# Designing a minibinder for a YlbF family regulator

The target is a YlbF family regulator from a Bacillota bacterium.

Target sequence: MNEKTLKSLNEFLIALNNDERIIELKKKEENLSSKEVEELSRKMNLASSLYEEDLSRYGFSSPLSIENRKKLHKAKLELDSNENVKEYMQSYLKVKELYSKIDEIIFSSFRNKDKYKC

Starting binder sequence: SSDDVIRFLARRLFRELRREIMRAIPHARSEGSDDDDEERVAEELIRSVYPVISGNFSFFFFFFR

Co-folded model of the target and the binder:
Amino acid sequence: MNEKTLKSLNEFLIALNNDERIIELKKKEENLSSKEVEELSRKMNLASSLYEEDLSRYGFSSPLSIENRKKLHKAKLELDSNENVKEYMQSYLKVKELYSKIDEIIFSSFRNKDKYKC
Amino acid sequence: SSDDVIRFLARRLFRELRREIMRAIPHARSEGSDDDDEERVAEELIRSVYPVISGNFSFFFFFFR
Repeated sequence: MNEKTLKSLNEFLIALNNDERIIELKKKEENLSSKEVEELSRKMNLASSLYEEDLSRYGFSSPLSIENRKKLHKAKLELDSNENVKEYMQSYLKVKELYSKIDEIIFSSFRNKDKYKC
Repeated sequence: SSDDVIRFLARRLFRELRREIMRAIPHARSEGSDDDDEERVAEELIRSVYPVISGNFSFFFFFFR
């Protein structure tokens, strides 16, 4: 990558890092380091790992896999109900939308609409 | 506004990356169609730009675990 292109990349990254949506997301991410959120995350990760193991061993319709799927769903609801997690998710959606606009700018010219017609 | 600045810088970066990628395909120009060159540029942009943009955020999203 030549010097001019590297400068353009750096200026673009600086503008991203100064964007209020990006700053807010990083700020909200700091609030996810609380003991409460870490415990909720650990609980969800354990439920997910247990469900995936039981699904692989016994299949989707087994009583054990059904019970573990319910436990995983409950753990996800508990995590998602945390106020810090909700605020992080709200900020994340704004950044995701920004990245969708960037993706369109960079890659839209490469998409051949005529090829996609079915 | 912040959106206008980001859009301008993204378009400039894309133009410069596209130019560099096109220079790296000297003999393919004479054989390939414009669609084939566009596809190669898109693949190279995805490989070179997406990790840098994604990696710029040192944040976790639990739902991707």

All structures and binding effects here are computed, not measured, and may be mistaken.

## Mutant 1

Relative to the starting design, is Arg18Met + Glu38Gln + Phe62Leu a tighter or a looser binder?

Tighter, by prediction. Binder Arg18 only grazes target Phe110, whereas Met18 rests against both Phe110 and Tyr116; a nonpolar chain plausibly suits these rings. Gln38 gives up the glutamate's contact with target Phe110, and position 62 remains peripheral. No replacement can be credited alone, and all three carry forward in the new incumbent.

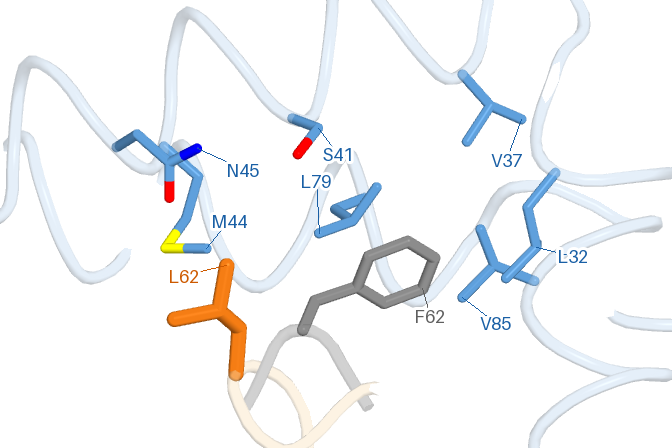
Phe62Leu near target Ser41, Met44 and Leu79, with the old side chain gray, the new one orange and target residues blue. In every panel, a dashed line is a polar contact in that particular model; the text counts only contacts that most of the models share.

## Mutant 2

How does Asp3Arg + Leu13Phe + Glu16Gln rate as a change to binding?

Very harmful, the prediction says. Binder Asp3 forms salt bridges with target Arg21 and Lys101; Arg3 loses both and puts like charges together. Gln16 loses contact with target Lys4, while Phe13 reaches target Thr5. Binder Phe14 leaves target Ser109 and Phe110, suggesting that the first helix sits differently.

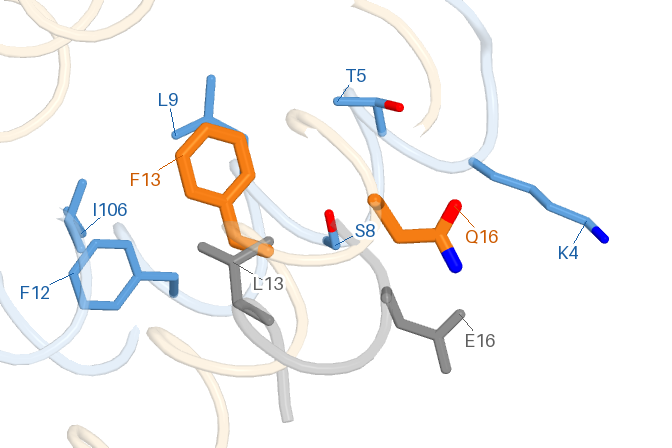
Leu13Phe and Glu16Gln near target Lys4, Thr5, Ser8 and Leu9.

## Mutant 3

With a budget only for mutants that improve binding, does Ser2Glu + Phe59Leu + Phe64Leu qualify?

It doesn't; predicted binding is about flat. Binder Ser2 hydrogen-bonds to target Asp19, whereas Glu2 bonds to the backbone of target Glu20, amid like charges. Both leucines lose the phenylalanines' contacts with target Tyr92, though Leu64 finds Tyr88. Those aromatic contacts appear dispensable.

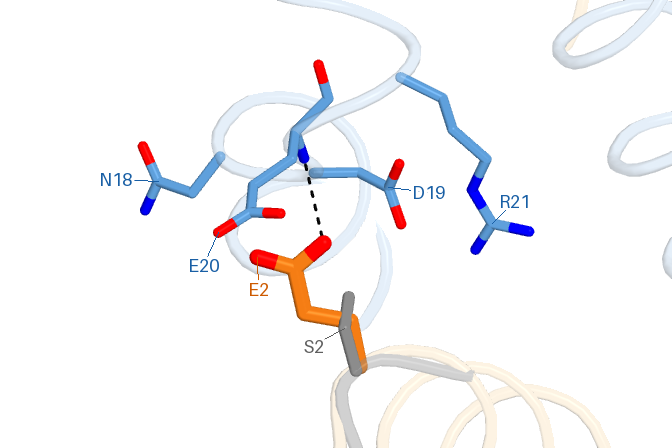
Ser2Glu beside target Asp19, Glu20 and Arg21.

## Mutant 4

Is Ala10Phe + Arg23His + Ile46Leu a tighter or a looser binder than the incumbent?

Looser, as modelled. Phe10 adds target Ile102 to the alanine's partners, but binder Ile6 loses that same residue, so the ring may simply displace a neighbor. Leu46 gives up the isoleucine's hold on target Phe107 and Phe110. Position 23 contributes little contact either way.

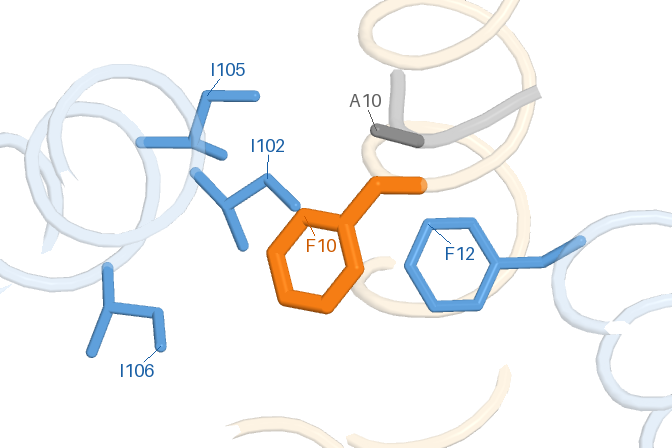
Ala10Phe among target Phe12, Ile102, Ile105 and Ile106.

## Mutant 5

How does Ser2Asp + Ala42Lys + Phe57Gly rate as a modification?

Neutral, most likely, on the computed evidence. Asp2 drops the hydrogen bond to target Asp19, and Gly57 abandons target Ile22, Lys26 and Tyr99. Lys42 loses target Tyr116 but hydrogen-bonds to the backbone of Phe110. Either that bond compensates or the lost contacts matter little.

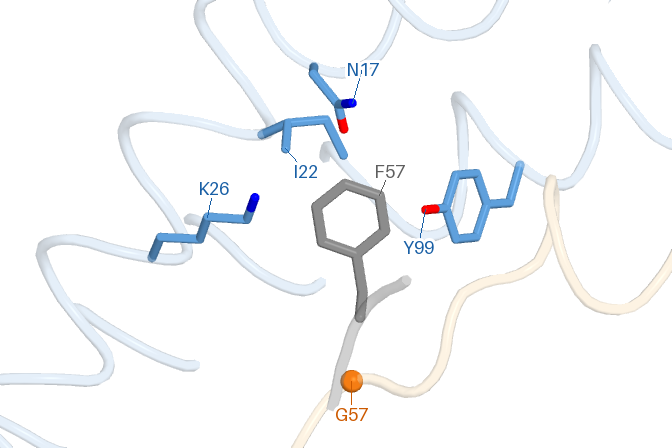
Phe57Gly with target Ile22, Lys26 and Tyr99.

## Mutant 6

If only improved binders are worth making, does Asp3Asn + Leu9Met + Leu13Phe qualify?

It doesn't; predicted binding falls steeply. Asn3 makes a hydrogen bond to target Arg21 in place of two salt bridges. Met9 adds target Glu11 and Phe13 again adds Thr5, yet binder Ala10 loses target Ile106. Lost charge pairing and extra bulk are both plausible causes.

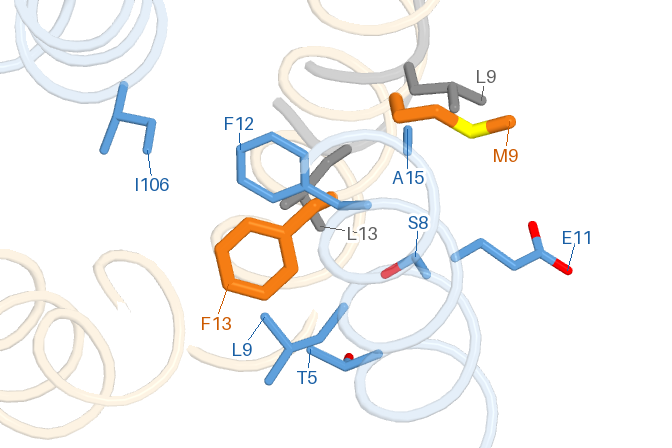
Leu13Phe and Leu9Met near target Ser8, Leu9, Glu11 and Phe12.

## Mutant 7

Does Arg12Lys + Leu13Asn + Glu39Arg bind more tightly or more loosely than the incumbent?

Far more loosely, by prediction, and no reliable bound arrangement emerges. In the incumbent, binder Arg12 pairs with target Glu11, Leu13 lies against target Ser8 and Leu9, and Glu39 pairs with target Lys113. Asparagine may be too polar for its site and Arg39 could repel the lysine, but the new contacts are unknown.

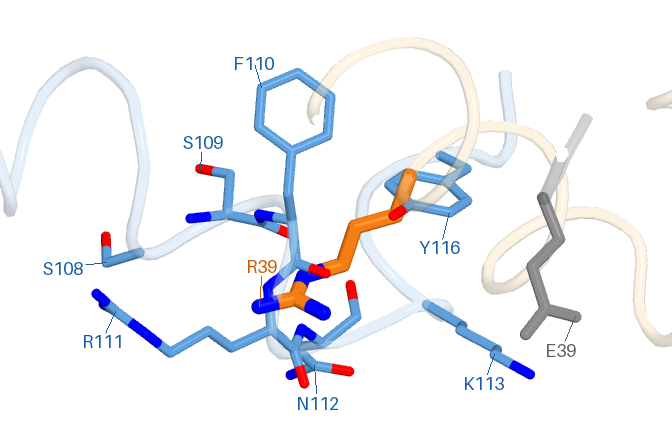
Glu39Arg, overlaid on the earlier design's pose, near target Phe110, Lys113 and Tyr116.

## Mutant 8

What is the verdict on Glu39Ile + Leu62Trp + Phe64Leu?

Probably neutral for predicted binding. Ile39 forfeits the salt bridge to target Lys113, and Leu64 leaves target Tyr92. Trp62 exchanges a glancing contact with target Met44 for one with Leu79. Neither the salt bridge nor these tail contacts seem essential.

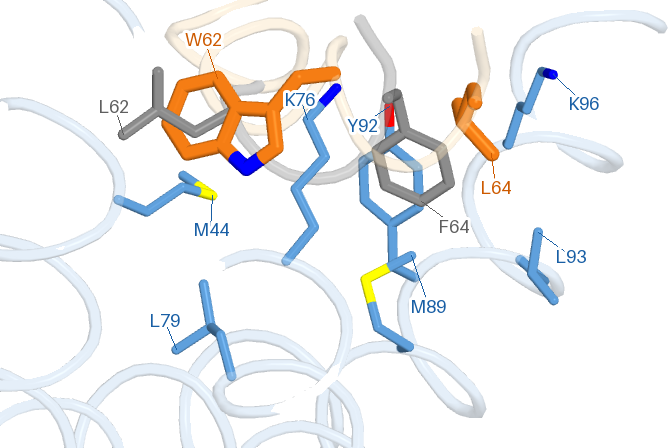
Leu62Trp and Phe64Leu with target Met44, Leu79 and Tyr92.

## Mutant 9

Does Arg11Thr + Leu13Ala + Met22Val earn a place on a shortlist of improved binders?

No; computed binding drops sharply. Thr11 keeps only a trace of the arginine's contact with target Ile105, and Val22 loses target Cys118. Ala13 still meets target Ser8 and Leu9, but presumably fills less space. The Cys118 contact also vanishes in neutral mutants, making it an unlikely cause.

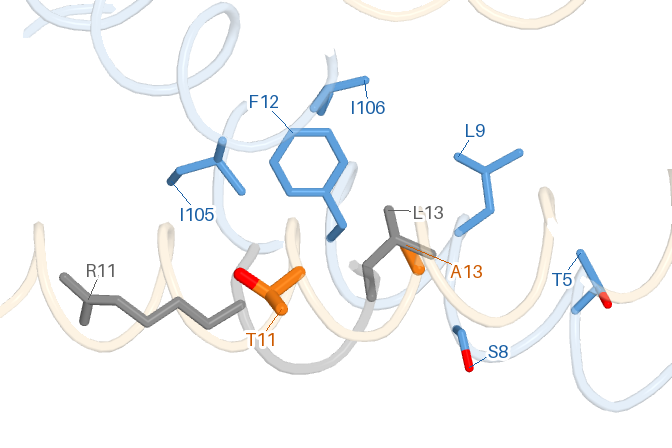
Leu13Ala and Arg11Thr with target Ser8, Leu9 and Ile105.

## Mutant 10

Against the incumbent, is Asp3Tyr + Phe14Ser + Glu20His tighter or looser?

Much looser, as predicted, with no dependable placement on the target. The replacements remove the charge that pairs with target Arg21 and Lys101, the ring that covers target Ile106, Ser109 and Phe110, and the glutamate that hydrogen-bonds to target Asn2 and Thr5. Any of these losses could matter.

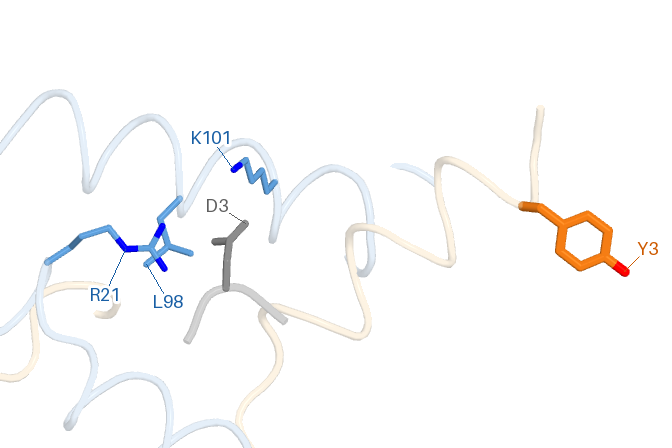
Asp3Tyr, superimposed on the earlier design's pose, near target Arg21, Leu98 and Lys101.

## Mutant 11

How should Ser2Gly + Arg23Lys + Ala42Leu be rated?

Harmful, most likely, according to the model. Gly2 loses the bond to target Asp19, and Lys23 loses a faint touch on target Asn2. Leu42 retains target Phe110 but not Tyr116. Neutral mutant 5 also loses the Asp19 and Tyr116 contacts, so the contacts do not readily explain this decline.

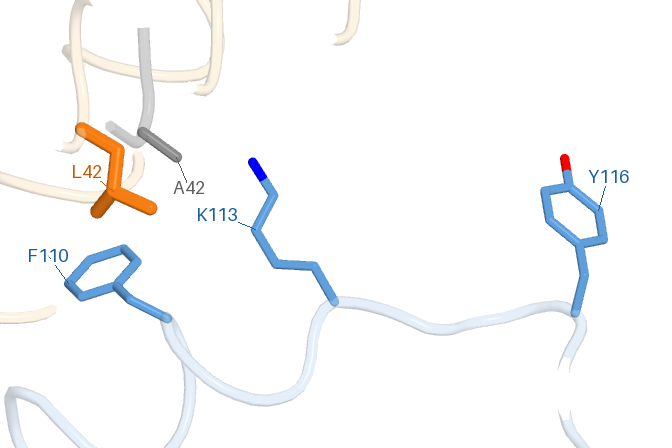
Ala42Leu beside target Phe110, Lys113 and Tyr116.

## Mutant 12

With funds only for better binders, does Ile6Ala + Leu13Ala + Ser54Leu qualify?

It doesn't; predicted binding plunges, and the complex cannot be modelled with confidence. Binder Ile6 normally nestles among target Ala15, Leu16, Leu98 and Ile102, while Ser54 only skims target Tyr99. Shrinking both Ile6 and Leu13 probably leaves hydrophobic surface uncovered.

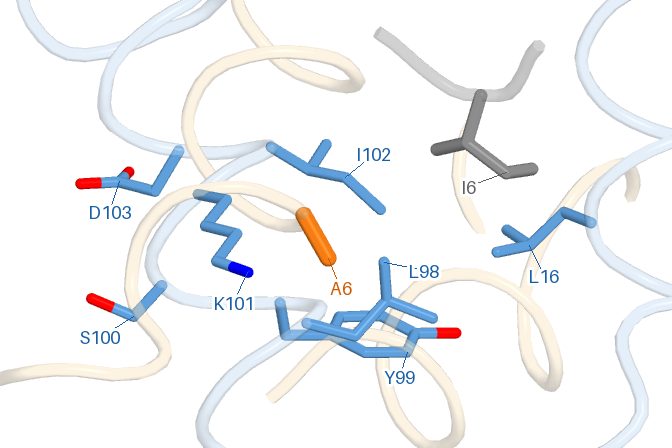
Ile6Ala, placed on the earlier design's pose, near target Leu16, Leu98 and Ile102.

## Mutant 13

Is Leu9Ile + Ile21Val + Glu39Phe a tighter or a looser binder than the incumbent?

Far looser, by computation. Ile9 keeps the leucine's contact with target Phe12, but the shorter Val21 no longer reaches target Phe110. Phe39 settles against target Phe110 and Lys113 without the salt bridge. Binder Ala10 and Phe14 lose target Ile106 and Ser109, respectively, hinting at a shifted helix.

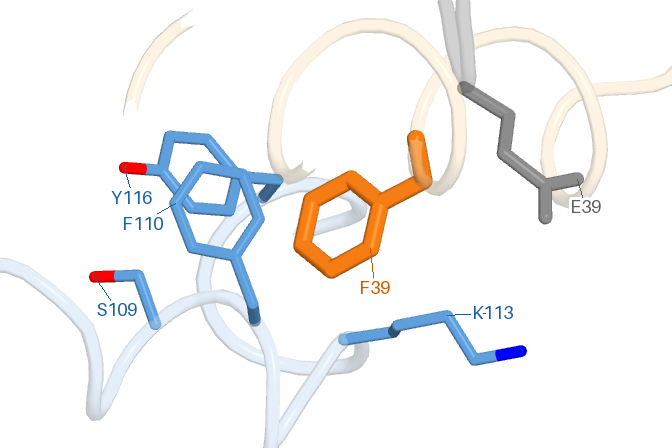
Glu39Phe near target Phe110 and Lys113, with the old binder overlaid on the new pose.

## Mutant 14

How does Ser2Asp + Leu9Met + Glu16Asp rate as a change to binding?

Strongly harmful, by prediction. Asp2 sits near the like charges of target Asp19 and Glu20, and Met9 retains target Phe12. Asp16 gains hydrogen bonds to target Thr5 and Ser8, but binder Phe14 loses target Ser109 and Phe110. Because Ser2Asp is tolerated in mutant 5, suspicion falls more on positions 9 and 16.

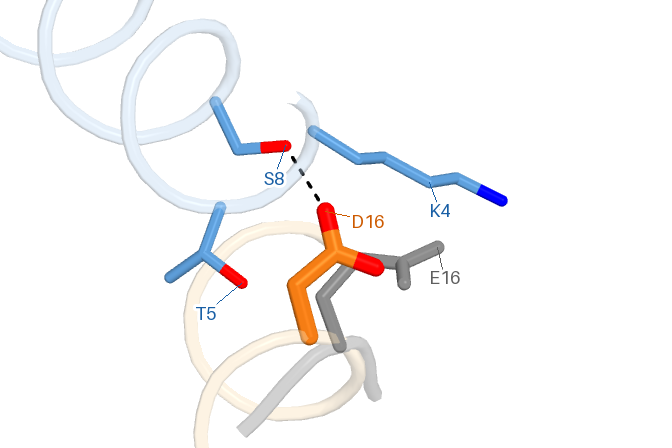
Glu16Asp with target Lys4, Thr5 and Ser8.

## Mutant 15

If improved binding is the requirement, does Ser2Pro + Leu13Met + Arg23Gln qualify?

It doesn't; modelled binding goes far down. Pro2 and Gln23 make no lasting target contacts, losing Asp19 and Asn2. Met13 adds target Phe12, but binder Ala10, Met18 and Ile21 lose target Ile106, Tyr116 and Phe110, respectively. Leucine's particular shape at 13 may matter more than hydrophobicity alone.

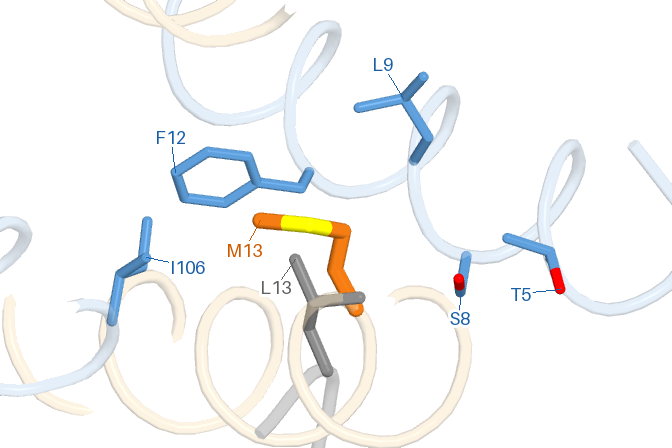
Leu13Met near target Ser8, Leu9 and Phe12.

## Mutant 16

Relative to the incumbent, is Glu20Gly + Ser54Thr + Phe64Tyr tighter or looser?

Looser, the model predicts. Gly20 surrenders contact with target Met1 and hydrogen bonds to target Thr5 and the Asn2 backbone; glycine also tends to destabilize helices. Thr54 engages target Tyr99 more fully, and Tyr64 moves from target Tyr92 to Met89. The loss at position 20 is the likeliest explanation.

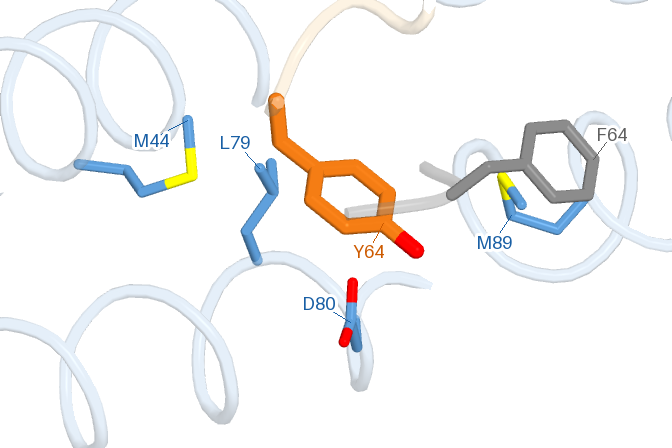
Phe64Tyr near target Met44, Leu79 and Met89, with the old binder superimposed on the new pose.

## Mutant 17

What is the verdict on Arg19Ala + Phe59Met + Phe63Pro?

Beneficial, most likely, by prediction. Ala19 removes a positive charge close to target Lys4, plausibly relieving repulsion. Met59 and Pro63 give up contacts with target Tyr92 and Met89 for light ones elsewhere, while binder Phe57 gains target Tyr92 and Val95. Charge relief and tail rearrangement cannot be separated, and all three replacements join the new incumbent.

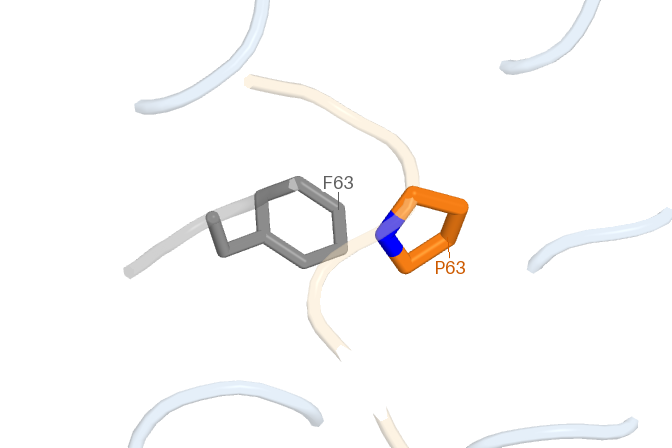
Phe63Pro, with the old binder laid over the new pose and no target residue near enough to draw.

## Mutant 18

On a budget reserved for improvements, does Arg12Lys + Ile53Ala + Leu62Glu qualify?

It doesn't; predicted binding collapses, leaving no trustworthy pose. In the incumbent, binder Ile53 fits against target Leu9, Phe12 and Phe107, and Leu62 now lies against target Met89 and Tyr92. Alanine could leave a cavity, and glutamate suits a nonpolar patch poorly. Lys12 keeps its charge but may pair less well with target Glu11.

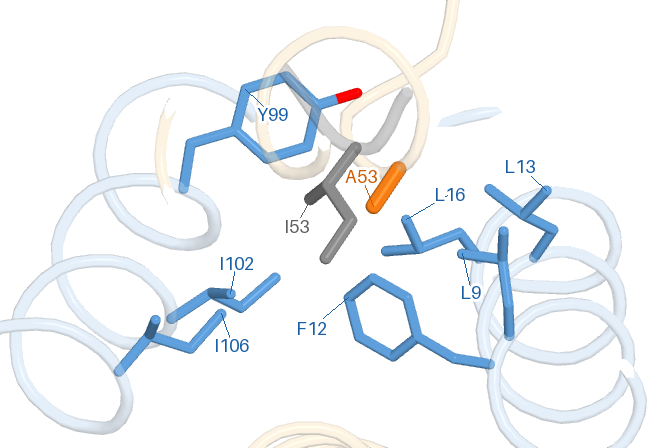
Ile53Ala among target Leu9, Phe12 and Leu13.

## What the target wants

The best design is mutant 17, carrying Arg18Met + Arg19Ala + Glu38Gln + Phe59Met + Leu62 in place of Phe62 + Phe63Pro. It is predicted to bind far better than the starting design, with a confidently modelled interface.

Final binder sequence: SSDDVIRFLARRLFRELMAEIMRAIPHARSEGSDDDDQERVAEELIRSVYPVISGNFSMFFLPFR

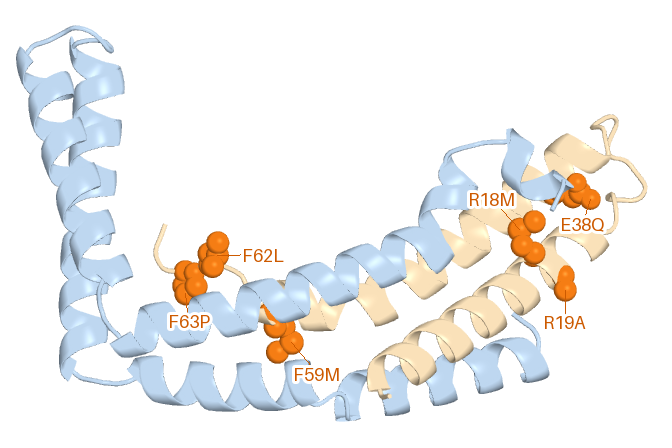
The whole final complex, with the target pale blue, the binder pale orange and side chains that differ from the start as orange spheres.

Because replacements come in groups, preferences at single positions remain inferences. The predictions favor a closely fitted nonpolar face on the binder's first helix: Ile6 against target Ala15, Leu16 and Ile102; Leu9 and a small Ala10 against target Phe12; and Leu13 against target Ser8 and Leu9. Every mutant altering binder Leu9 or Leu13 fares far worse. Binder Phe14, Met18 and Ile21 cover target Phe110, while Ile46 and Ile53 on the second helix meet target Phe107.

Around that face, the predictions favor matched polar groups: binder Asp3 with target Arg21 and Lys101, Arg12 with target Glu11, Glu16 with target Lys4, and Glu20 with target Asn2 and Thr5. An uncharged residue at binder position 19 appears preferable to arginine.

Binder positions 2, 39, 57, 59 and 64 each tolerate some change. The predictions argue against resizing the central hydrophobic side chains, removing the acids at 3, 16 and 20, or gaining a local contact at the expense of the first helix's fit against target Ile106, Ser109 and Phe110.